Engineer: Which surface of PaaI, the aromatic compound degradation protein from Actinomycetes, does this nanobody cover?

The target sequence is: MTAETSTRRREHEWSDPQALAAAAGGLDGLEFLRQIVDGRLPGAPIASLVGFRAVSADRGTVVFAFEPAEHQYNPIGSVHGGVYATLLDSACGCAVHSTLPAGTGYTSLDLSVRFLRRITADTGTVTCTGRVVHAGRRTALARAELTDGDGRLLGEATSSCMILPGG

The starting binder is: QVQLQESGGGLVQSGGSLRLSCAASRNILILDRMGWYRQAPGNQRELVASITYWGTKKYVDSVKGRFTISRDIAENTVYLQMNSLNPEDTAVYYCKGHRIKVGGTEDYWGKGTQVTVSS

A model of the two together, with the target as the first chain:
Amino acid sequence: MTAETSTRRREHEWSDPQALAAAAGGLDGLEFLRQIVDGRLPGAPIASLVGFRAVSADRGTVVFAFEPAEHQYNPIGSVHGGVYATLLDSACGCAVHSTLPAGTGYTSLDLSVRFLRRITADTGTVTCTGRVVHAGRRTALARAELTDGDGRLLGEATSSCMILPGG
Amino acid sequence: QVQLQESGGGLVQSGGSLRLSCAASRNILILDRMGWYRQAPGNQRELVASITYWGTKKYVDSVKGRFTISRDIAENTVYLQMNSLNPEDTAVYYCKGHRIKVGGTEDYWGKGTQVTVSS
């Protein structure tokens, strides 16, 4: 197969991030995420830039779907490690967010990522599942995994978050 | 379950224009991709244009520059503006939706709308 040398083009759209933040202001975390999952709210602009969507949310668990494509590639022909990290970070943070009442915020303190298997445009749909591992009054620990359609582990991460009462 | 209903087909002279609409029974932001396919008699159904959840558009080469896919999220509707029509564009046009869910995918098809382009 002859390699293509032509320029690739991609369009994408995103919603006003201030409008999304305003819509989120009065909602508990699980309801906010469910409104994104069922299309009542748009996803975050970073999700549009990378190309992933929230497909499930329950208390302490969030699932994203990601369709790998060439625009996400590193210079040596596979999905960039930063793309793994963006998905895993989002899944960890959203899993924690899904446990929080309205008006309670959080912030990530760290993210430790492990890259286990290459992802290419031929991998098919990738699932990123985030779960709360431990939740205390002031901190939470979340874990996330990227898996392919056969359930093979592609990458994983852990993240600690600080819980911010009153925001 | 998403129901798709096409409208806007009809008879038009060569060089003319039509605008197809595809109304969805649910919020189109649950769909990862929507698109238009067409099937002329004796041929396989072929992709014409698609738009992703994120707004990325694709077109088959034969319609580039003549057809434009767009959507109105508030109205749960996807459009195909067809300009500079020629008799080779004659076909039944179908709306398709594609949804990724935990554990699988689902495809939804409309019933189709006839487009006929006369000389």
């Amino acid at each position: 197969m002859t390699a293509e040398t032509s320029t690739r083009r991609r369009e994408h759209e995103w919603s006003d991030p201030q409008a999304l933040a305003a819509a989120a202001g009065g909602l508990d975390g699980l309801e906010f995420l469910r409104q994104i999952v069922d299309g009542r709210l748009p996803g975050a602009p970073i999700a549009s830039l990378v190309g992933f969507r929230a497909v499930s949310a329950d208390r302490g668990t969030v699932v994203f779907a990601f369709e790998p494509a060439e625009h996400q590639y590193n210079p040596i022909g596979s999905v960039h490690g930063g793309v793994y990290a963006t998905l895993l970070d989002s899944a960890c943070g959203c899993a924690v967010h899904s446990t929080l009442p309205a008006g309670t915020g959080y912030t990530s303190l760290d993210l430790s990522v492990r890259f286990l298997r290459r992802i290419t445009a031929d991998t098919g749909t990738v699932t990123c599942t985030g779960r709360v591992v431990h939740a205390g009054r002031r901190t939470a620990l979340a874990r996330a995994e990227l898996t392919d359609g056969d359930g093979r582990l592609l990458g994983e991460a852990t993240s600690s978050c600080m819980i911010l009462p009153g925001g | 379950q998403v129901q798709l209903q096409e409208s806007g087909g009809g008879l038009v002279q060569s060089g003319g224009s039509l605008r197809l609409s595809c109304a969805a029974s649910r919020n189109i932001l649950i769909l990862d991709r929507m698109g238009w396919y067409r099937q002329a008699p004796g041929n396989q159904r072929e992709l014409v244009a698609s738009i992703t959840y994120w707004g990325t558009k694709k077109y088959v080469d034969s319609v580039k520059g003549r057809f434009t896919i767009s959507r109105d999220i508030a109205e749960n509707t996807v459009y195909l503006q067809m300009n500079s029509l020629n008799p080779e564009d004659t076909a039944v046009y179908y709306c398709k939706g594609h949804r990724i869910k935990v554990g699988g995918t689902e495809d939804y098809w409309g019933k189709g709308t006839q487009v006929t382009v006369s000389s």

Analyst: It covers the target's strands around Arg53 and Val55, the adjoining Glu67, helical stretches at Asp38 and Ser48, and the loop from Arg9 to Glu13. CDR1 lies by target Asp38 and Gly39, CDR2 follows that loop, and CDR3 crosses the strands. Numbering is sequential along each chain, not by an antibody scheme. All structures and effects are computed rather than measured, with each effect resting on how a structure prediction model scores the interface.

Engineer: What does Leu29→Asn in CDR1 do?

Analyst: It is predicted to be very harmful. Leu29 rests against target Gly39, whereas the asparagine variant cannot be placed reliably on the target. Losing a nonpolar side chain may be the cause.

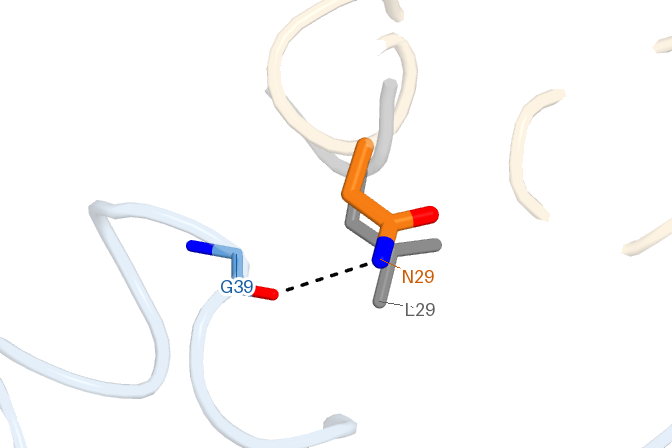
Leu29→Asn is shown by target Gly39, with the old side chain gray, the new one orange and the target blue. These views use one predicted model apiece and draw its polar contacts as dashes; the description keeps to bonds found in a majority of the models.

Engineer: And Leu29→Met?

Analyst: That scores level with the parent sequence, so leucine stays. Methionine only grazes target Gly39 and Arg53, which suggests that a sizeable nonpolar side chain suffices even without leucine's closer contact.

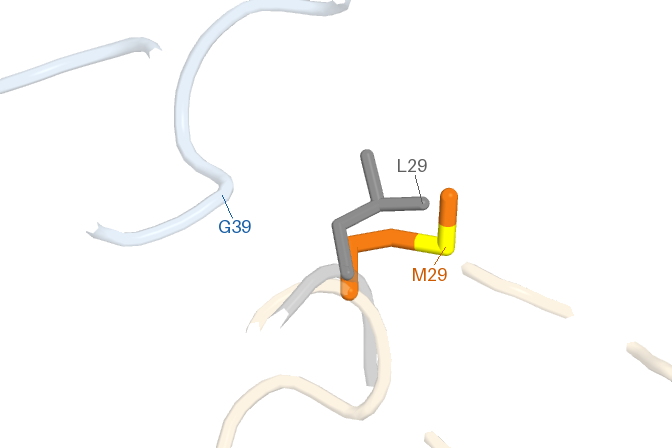
Leu29→Met is shown beside target Gly39.

Engineer: What about Tyr53→Phe + Gly55→Ser in CDR2?

Analyst: The predicted effect is strongly negative. In the parent sequence, binder Tyr53 hydrogen-bonds to the target's Gly43 backbone and leans on target Arg53, while Gly55 skims target Glu11 to Glu13. The variant has no dependable pose, so the missing hydroxyl and the loss of glycine's flexibility both remain possible causes.

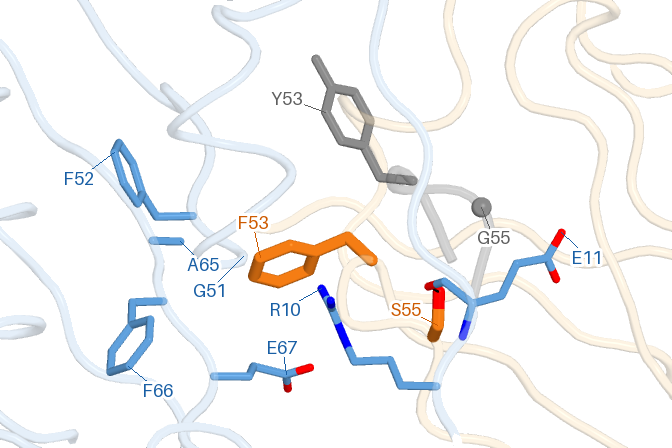
Tyr53→Phe + Gly55→Ser is shown with target residues including Arg10, Glu11, Phe52 and Glu67.

Engineer: How does Tyr53→Ile fare?

Analyst: It is predicted to boost binding and joins the parent sequence. Isoleucine gives up the bond to target Gly43 but stays against target Arg53, and binder Ile100 gains contact with target Ala65. A smaller, branched side chain may let the neighboring CDR3 settle more closely.

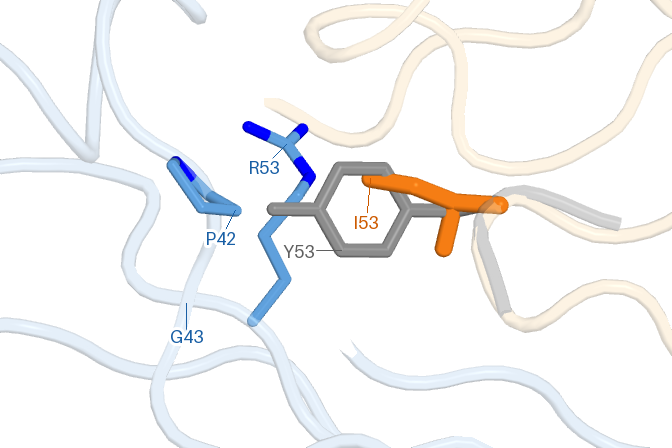
Tyr53→Ile is shown with target Pro42, Gly43 and Arg53.

Engineer: Further along CDR2, what does Thr56→Asn do?

Analyst: It scores below the parent sequence. Asparagine keeps the contact with target Arg10 and the backbone pairing with target Glu11, but loses threonine's side-chain hydrogen bonds to Arg10 and the Glu11 backbone. Its amide may be poorly placed to replace the hydroxyl. The salt bridge from binder Arg33 to target Glu67 also disappears.

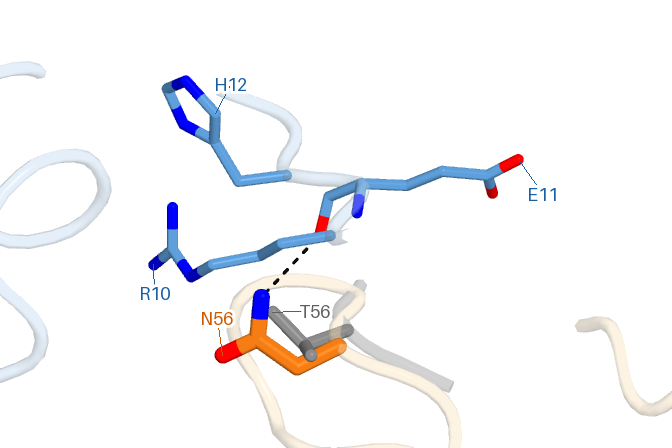
Thr56→Asn is shown with target Arg10, Glu11 and His12.

Engineer: What about Leu31→Ile + Asp32→Glu + Lys101→Ile, across CDR1 and CDR3?

Analyst: Together they are predicted to be helpful, and all are kept. Glu32 retains aspartate's salt bridge to target Arg53, and its longer chain now lies against that arginine too. Binder positions 31 and 101 make no lasting target contact before or after. Elsewhere, binder His98 gains a hydrogen bond to target Glu67 and Ile100 reaches target Phe66, although binder Trp54 and Lys57 lose contacts. No single mutation can take the credit.

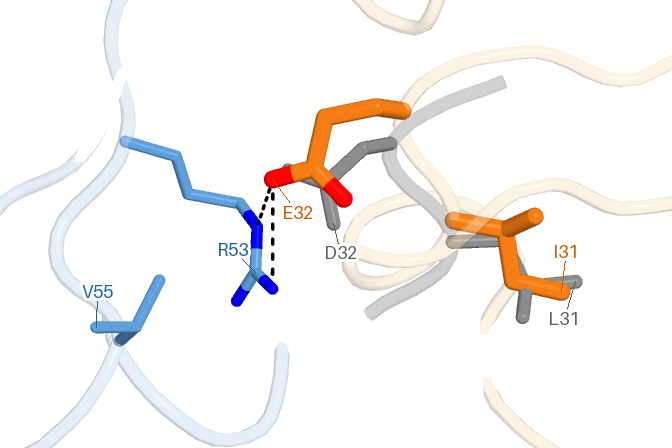
Asp32→Glu + Leu31→Ile is shown with target Arg53 and Val55.

Engineer: What happens with Glu32→Val?

Analyst: It is predicted to be harmless, but brings no gain, so Glu32 stays. The salt bridge to target Arg53 goes, and valine only brushes target Val55 and Ala65. The binder shifts, and its Arg26 forms a salt bridge with target Asp38, which may compensate.

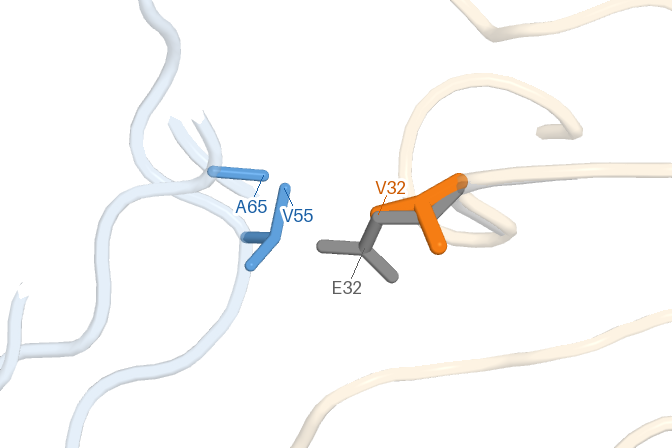
Glu32→Val is shown near target Val55 and Ala65, with the old binder laid onto the new pose.

Engineer: And Ile30→Met, also in CDR1?

Analyst: The predicted effect is neutral, and isoleucine remains. Both residues sit against target Asp38 and hydrogen-bond through their backbone to target Arg53. Nearby contacts rearrange, but either nonpolar side chain seems to serve.

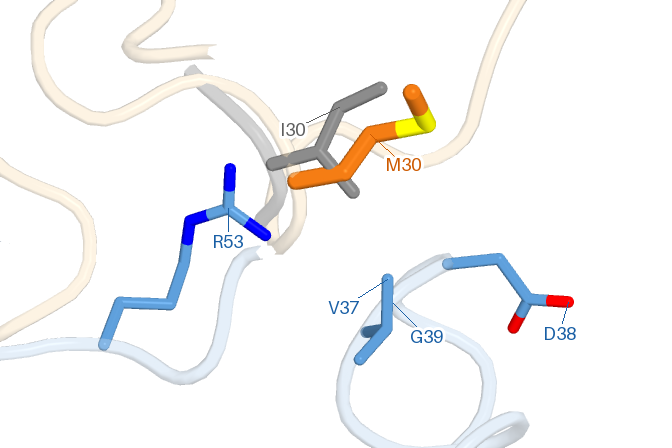
Ile30→Met is shown with target Val37, Asp38, Gly39 and Arg53.

Engineer: How does Glu32→Asp + Ile53→Tyr compare?

Analyst: Restoring these starting residues is predicted to weaken binding. Aspartate keeps the salt bridge but no longer lies along target Arg53, and binder Ile100 loses target Phe66. Tyrosine regains its hydrogen bond to target Gly43, apparently without offsetting the cost. This agrees with the earlier preference for isoleucine, though the pair does not separate the two effects.

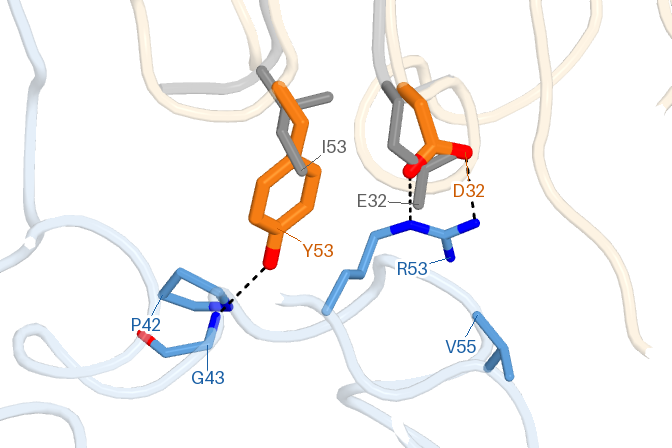
Glu32→Asp + Ile53→Tyr is shown with target Pro42, Gly43, Arg53 and Val55.

Engineer: What does His98→Lys do in CDR3?

Analyst: It is predicted to diminish binding. Histidine hydrogen-bonds to target Glu67, while lysine finds no steady partner, and binder Ile100 again loses target Phe66. A positive charge might seem suited to glutamate, but the shorter, more rigid histidine probably positions its nitrogen better.

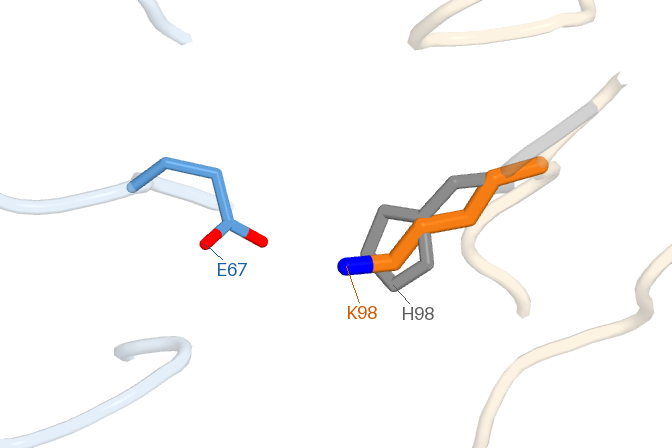
His98→Lys is shown beside target Glu67.

Engineer: What about Leu29→Met + Thr56→Asp?

Analyst: This variant scores above the parent sequence and replaces it. Met29, like leucine in this background, makes only glancing contact. Asp56 stays against target Arg10 and keeps a side-chain hydrogen bond to the target's Glu11 backbone, which asparagine lacks. However, it loses the backbone pairing and sits near Glu11's like charge. Attraction to Arg10 may outweigh those costs. Methionine's earlier neutrality points toward Asp56, but that mutation is not tested alone.

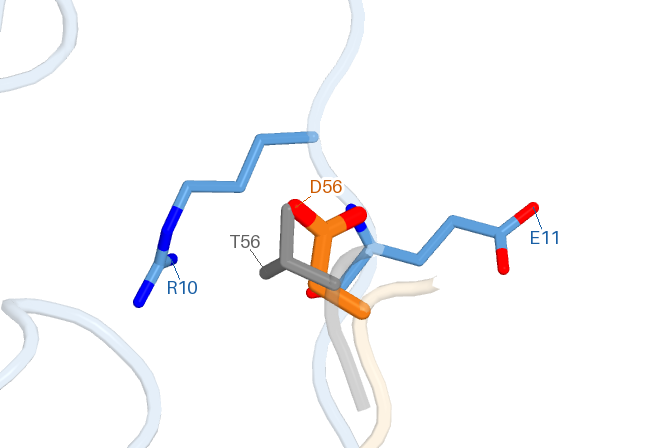
Thr56→Asp is shown with target Arg10 and Glu11.

Engineer: And Arg99→Leu + Val102→Ile in CDR3?

Analyst: The pair is predicted to weaken binding greatly. Leucine removes a positive charge near target Arg53 but hardly engages it. Val102 rests on target Val55, whereas the larger isoleucine only skims that area. Target Arg53 also loses its hydrogen bond with the binder's Ile100 backbone and its close fit with Glu32. Either mutation could be unseating the loop.

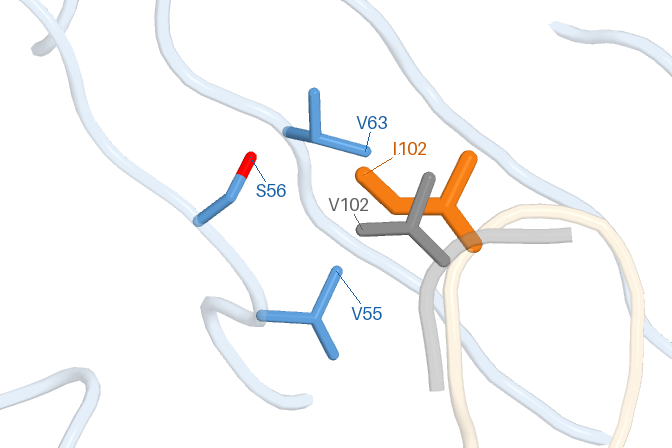
Val102→Ile is shown with target Val55, Ser56 and Val63.

Engineer: How does Ile30→Ser + His98→Lys fare?

Analyst: Its predicted effect is negative. Serine keeps the backbone bond to target Arg53 but loses target Asp38, and lysine lets go of target Glu67. The binder shifts, breaking the backbone pairing of its Trp54 with target Glu13. Because His98→Lys is already unfavorable alone, serine's share is unclear.

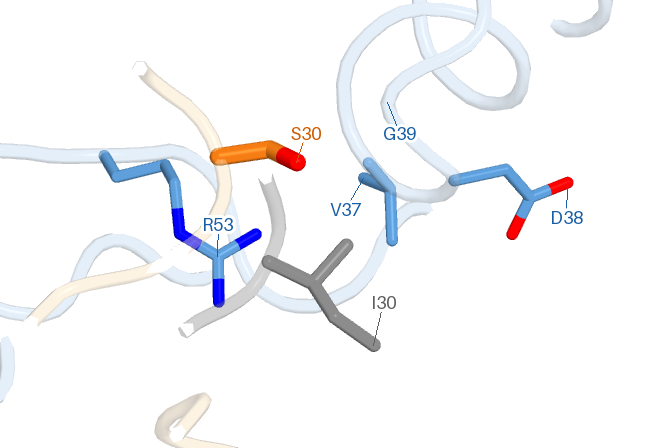
Ile30→Ser is shown with target Val37, Asp38, Gly39 and Arg53.

Engineer: What does Lys58→Leu in CDR2 do?

Analyst: Predicted binding is about unchanged, and lysine stays. It only brushes target Arg9, and leucine makes no persistent contact, so little seems at stake at this edge of the interface.

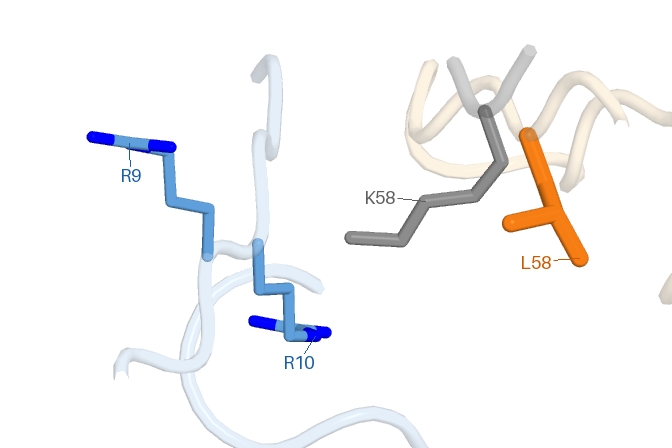
Lys58→Leu is shown with target Arg9 and Arg10.

Engineer: What about Ile53→Phe?

Analyst: It scores far below the parent sequence. Isoleucine contacts target Arg53, and phenylalanine also reaches target Ser48, Gly51 and Phe52, the patch that binder Trp54 normally occupies. The pose shifts, and Trp54 loses target Ser48 and its backbone pairing with target Glu13. The ring appears to gain its contacts by displacing its neighbor.

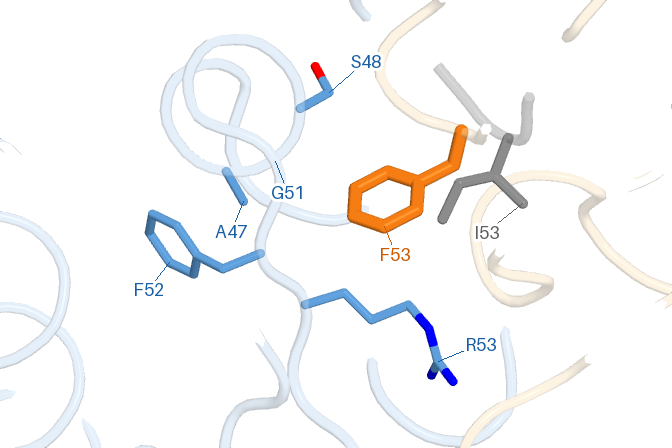
Ile53→Phe is shown with target Ala47, Ser48, Gly51, Phe52 and Arg53.

Engineer: And Ile30→Asn?

Analyst: That mutation is predicted to be severely harmful. Isoleucine sits against target Asp38 with its backbone bonded to target Arg53, but the variant's placement is too uncertain to read contacts from. Since methionine is tolerated, the loss of nonpolar bulk is a plausible cause.

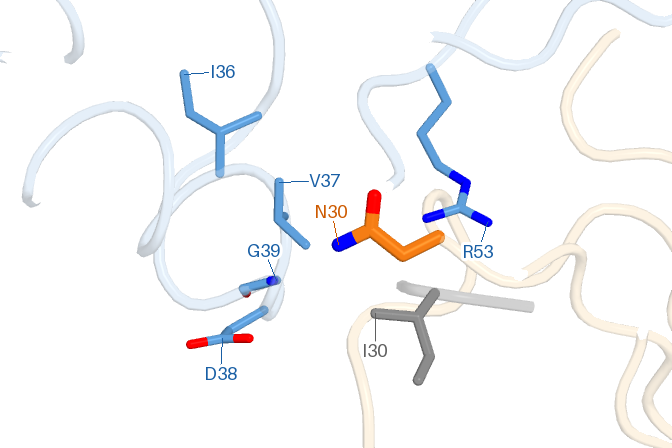
Ile30→Asn is shown with target Ile36 to Gly39 and Arg53.

Engineer: What happens with Met29→Ser?

Analyst: It is predicted to diminish binding sharply. Serine replaces methionine's light contacts with a hydrogen bond to the target's Gly39 backbone, and binder Asp56 gains backbone pairing with target Glu11, so the contacts do not explain the drop. Asparagine also fares badly here, suggesting that a larger nonpolar residue may help shape CDR1.

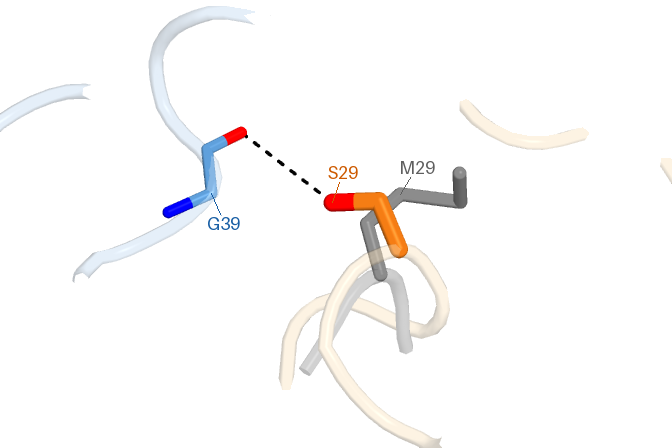
Met29→Ser is shown beside target Gly39.

Engineer: Which design is best overall?

Analyst: The one carrying Leu29→Met + Leu31→Ile + Asp32→Glu + Tyr53→Ile + Thr56→Asp + Lys101→Ile. It scores far above the starting binder, and its interface is predicted with confidence.

Its sequence is: QVQLQESGGGLVQSGGSLRLSCAASRNIMIIERMGWYRQAPGNQRELVASITIWGDKKYVDSVKGRFTISRDIAENTVYLQMNSLNPEDTAVYYCKGHRIIVGGTEDYWGKGTQVTVSS

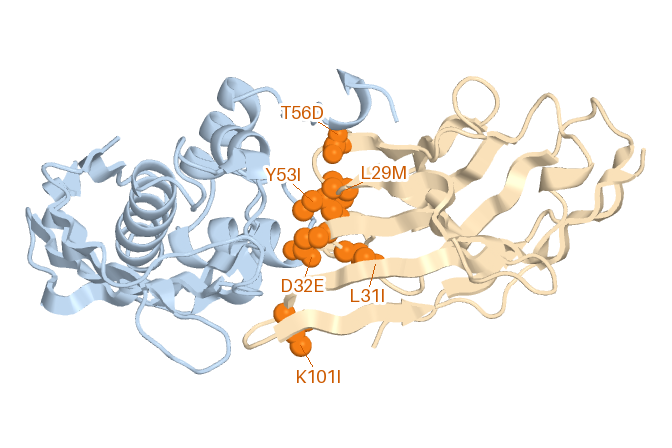
The whole final complex is shown with the target pale blue, the binder pale orange and the side chains that differ from the start as orange spheres.

Engineer: What does this target want from a binder?

Analyst: The predictions favor surrounding target Arg53 with the binder's Glu32 and Ile53 side chains and the backbones of Ile30 and Ile100, although valine can replace Glu32 in a shifted pose. In CDR2, they favor a compact aliphatic residue at 53, leaving Trp54 room to cover target Ser48, Gly51 and Phe52 and pair with Glu13. Binder position 56 does best with a side chain that bonds to the target's Glu11 backbone, as aspartate and threonine do.

In CDR3, the favored arrangement has His98 bonded to target Glu67, Ile100 against target Phe66 and Glu67, and Val102 on target Val55. In CDR1, it has sizeable nonpolar residues: leucine or methionine at 29, and isoleucine or methionine at 30.

The predictions argue against small polar residues at binder position 29, asparagine at 30 or 56, aromatic rings at 53, lysine at 98, and the pair Arg99→Leu + Val102→Ile. They also favor preserving the fit of neighboring residues over adding contacts at any one position.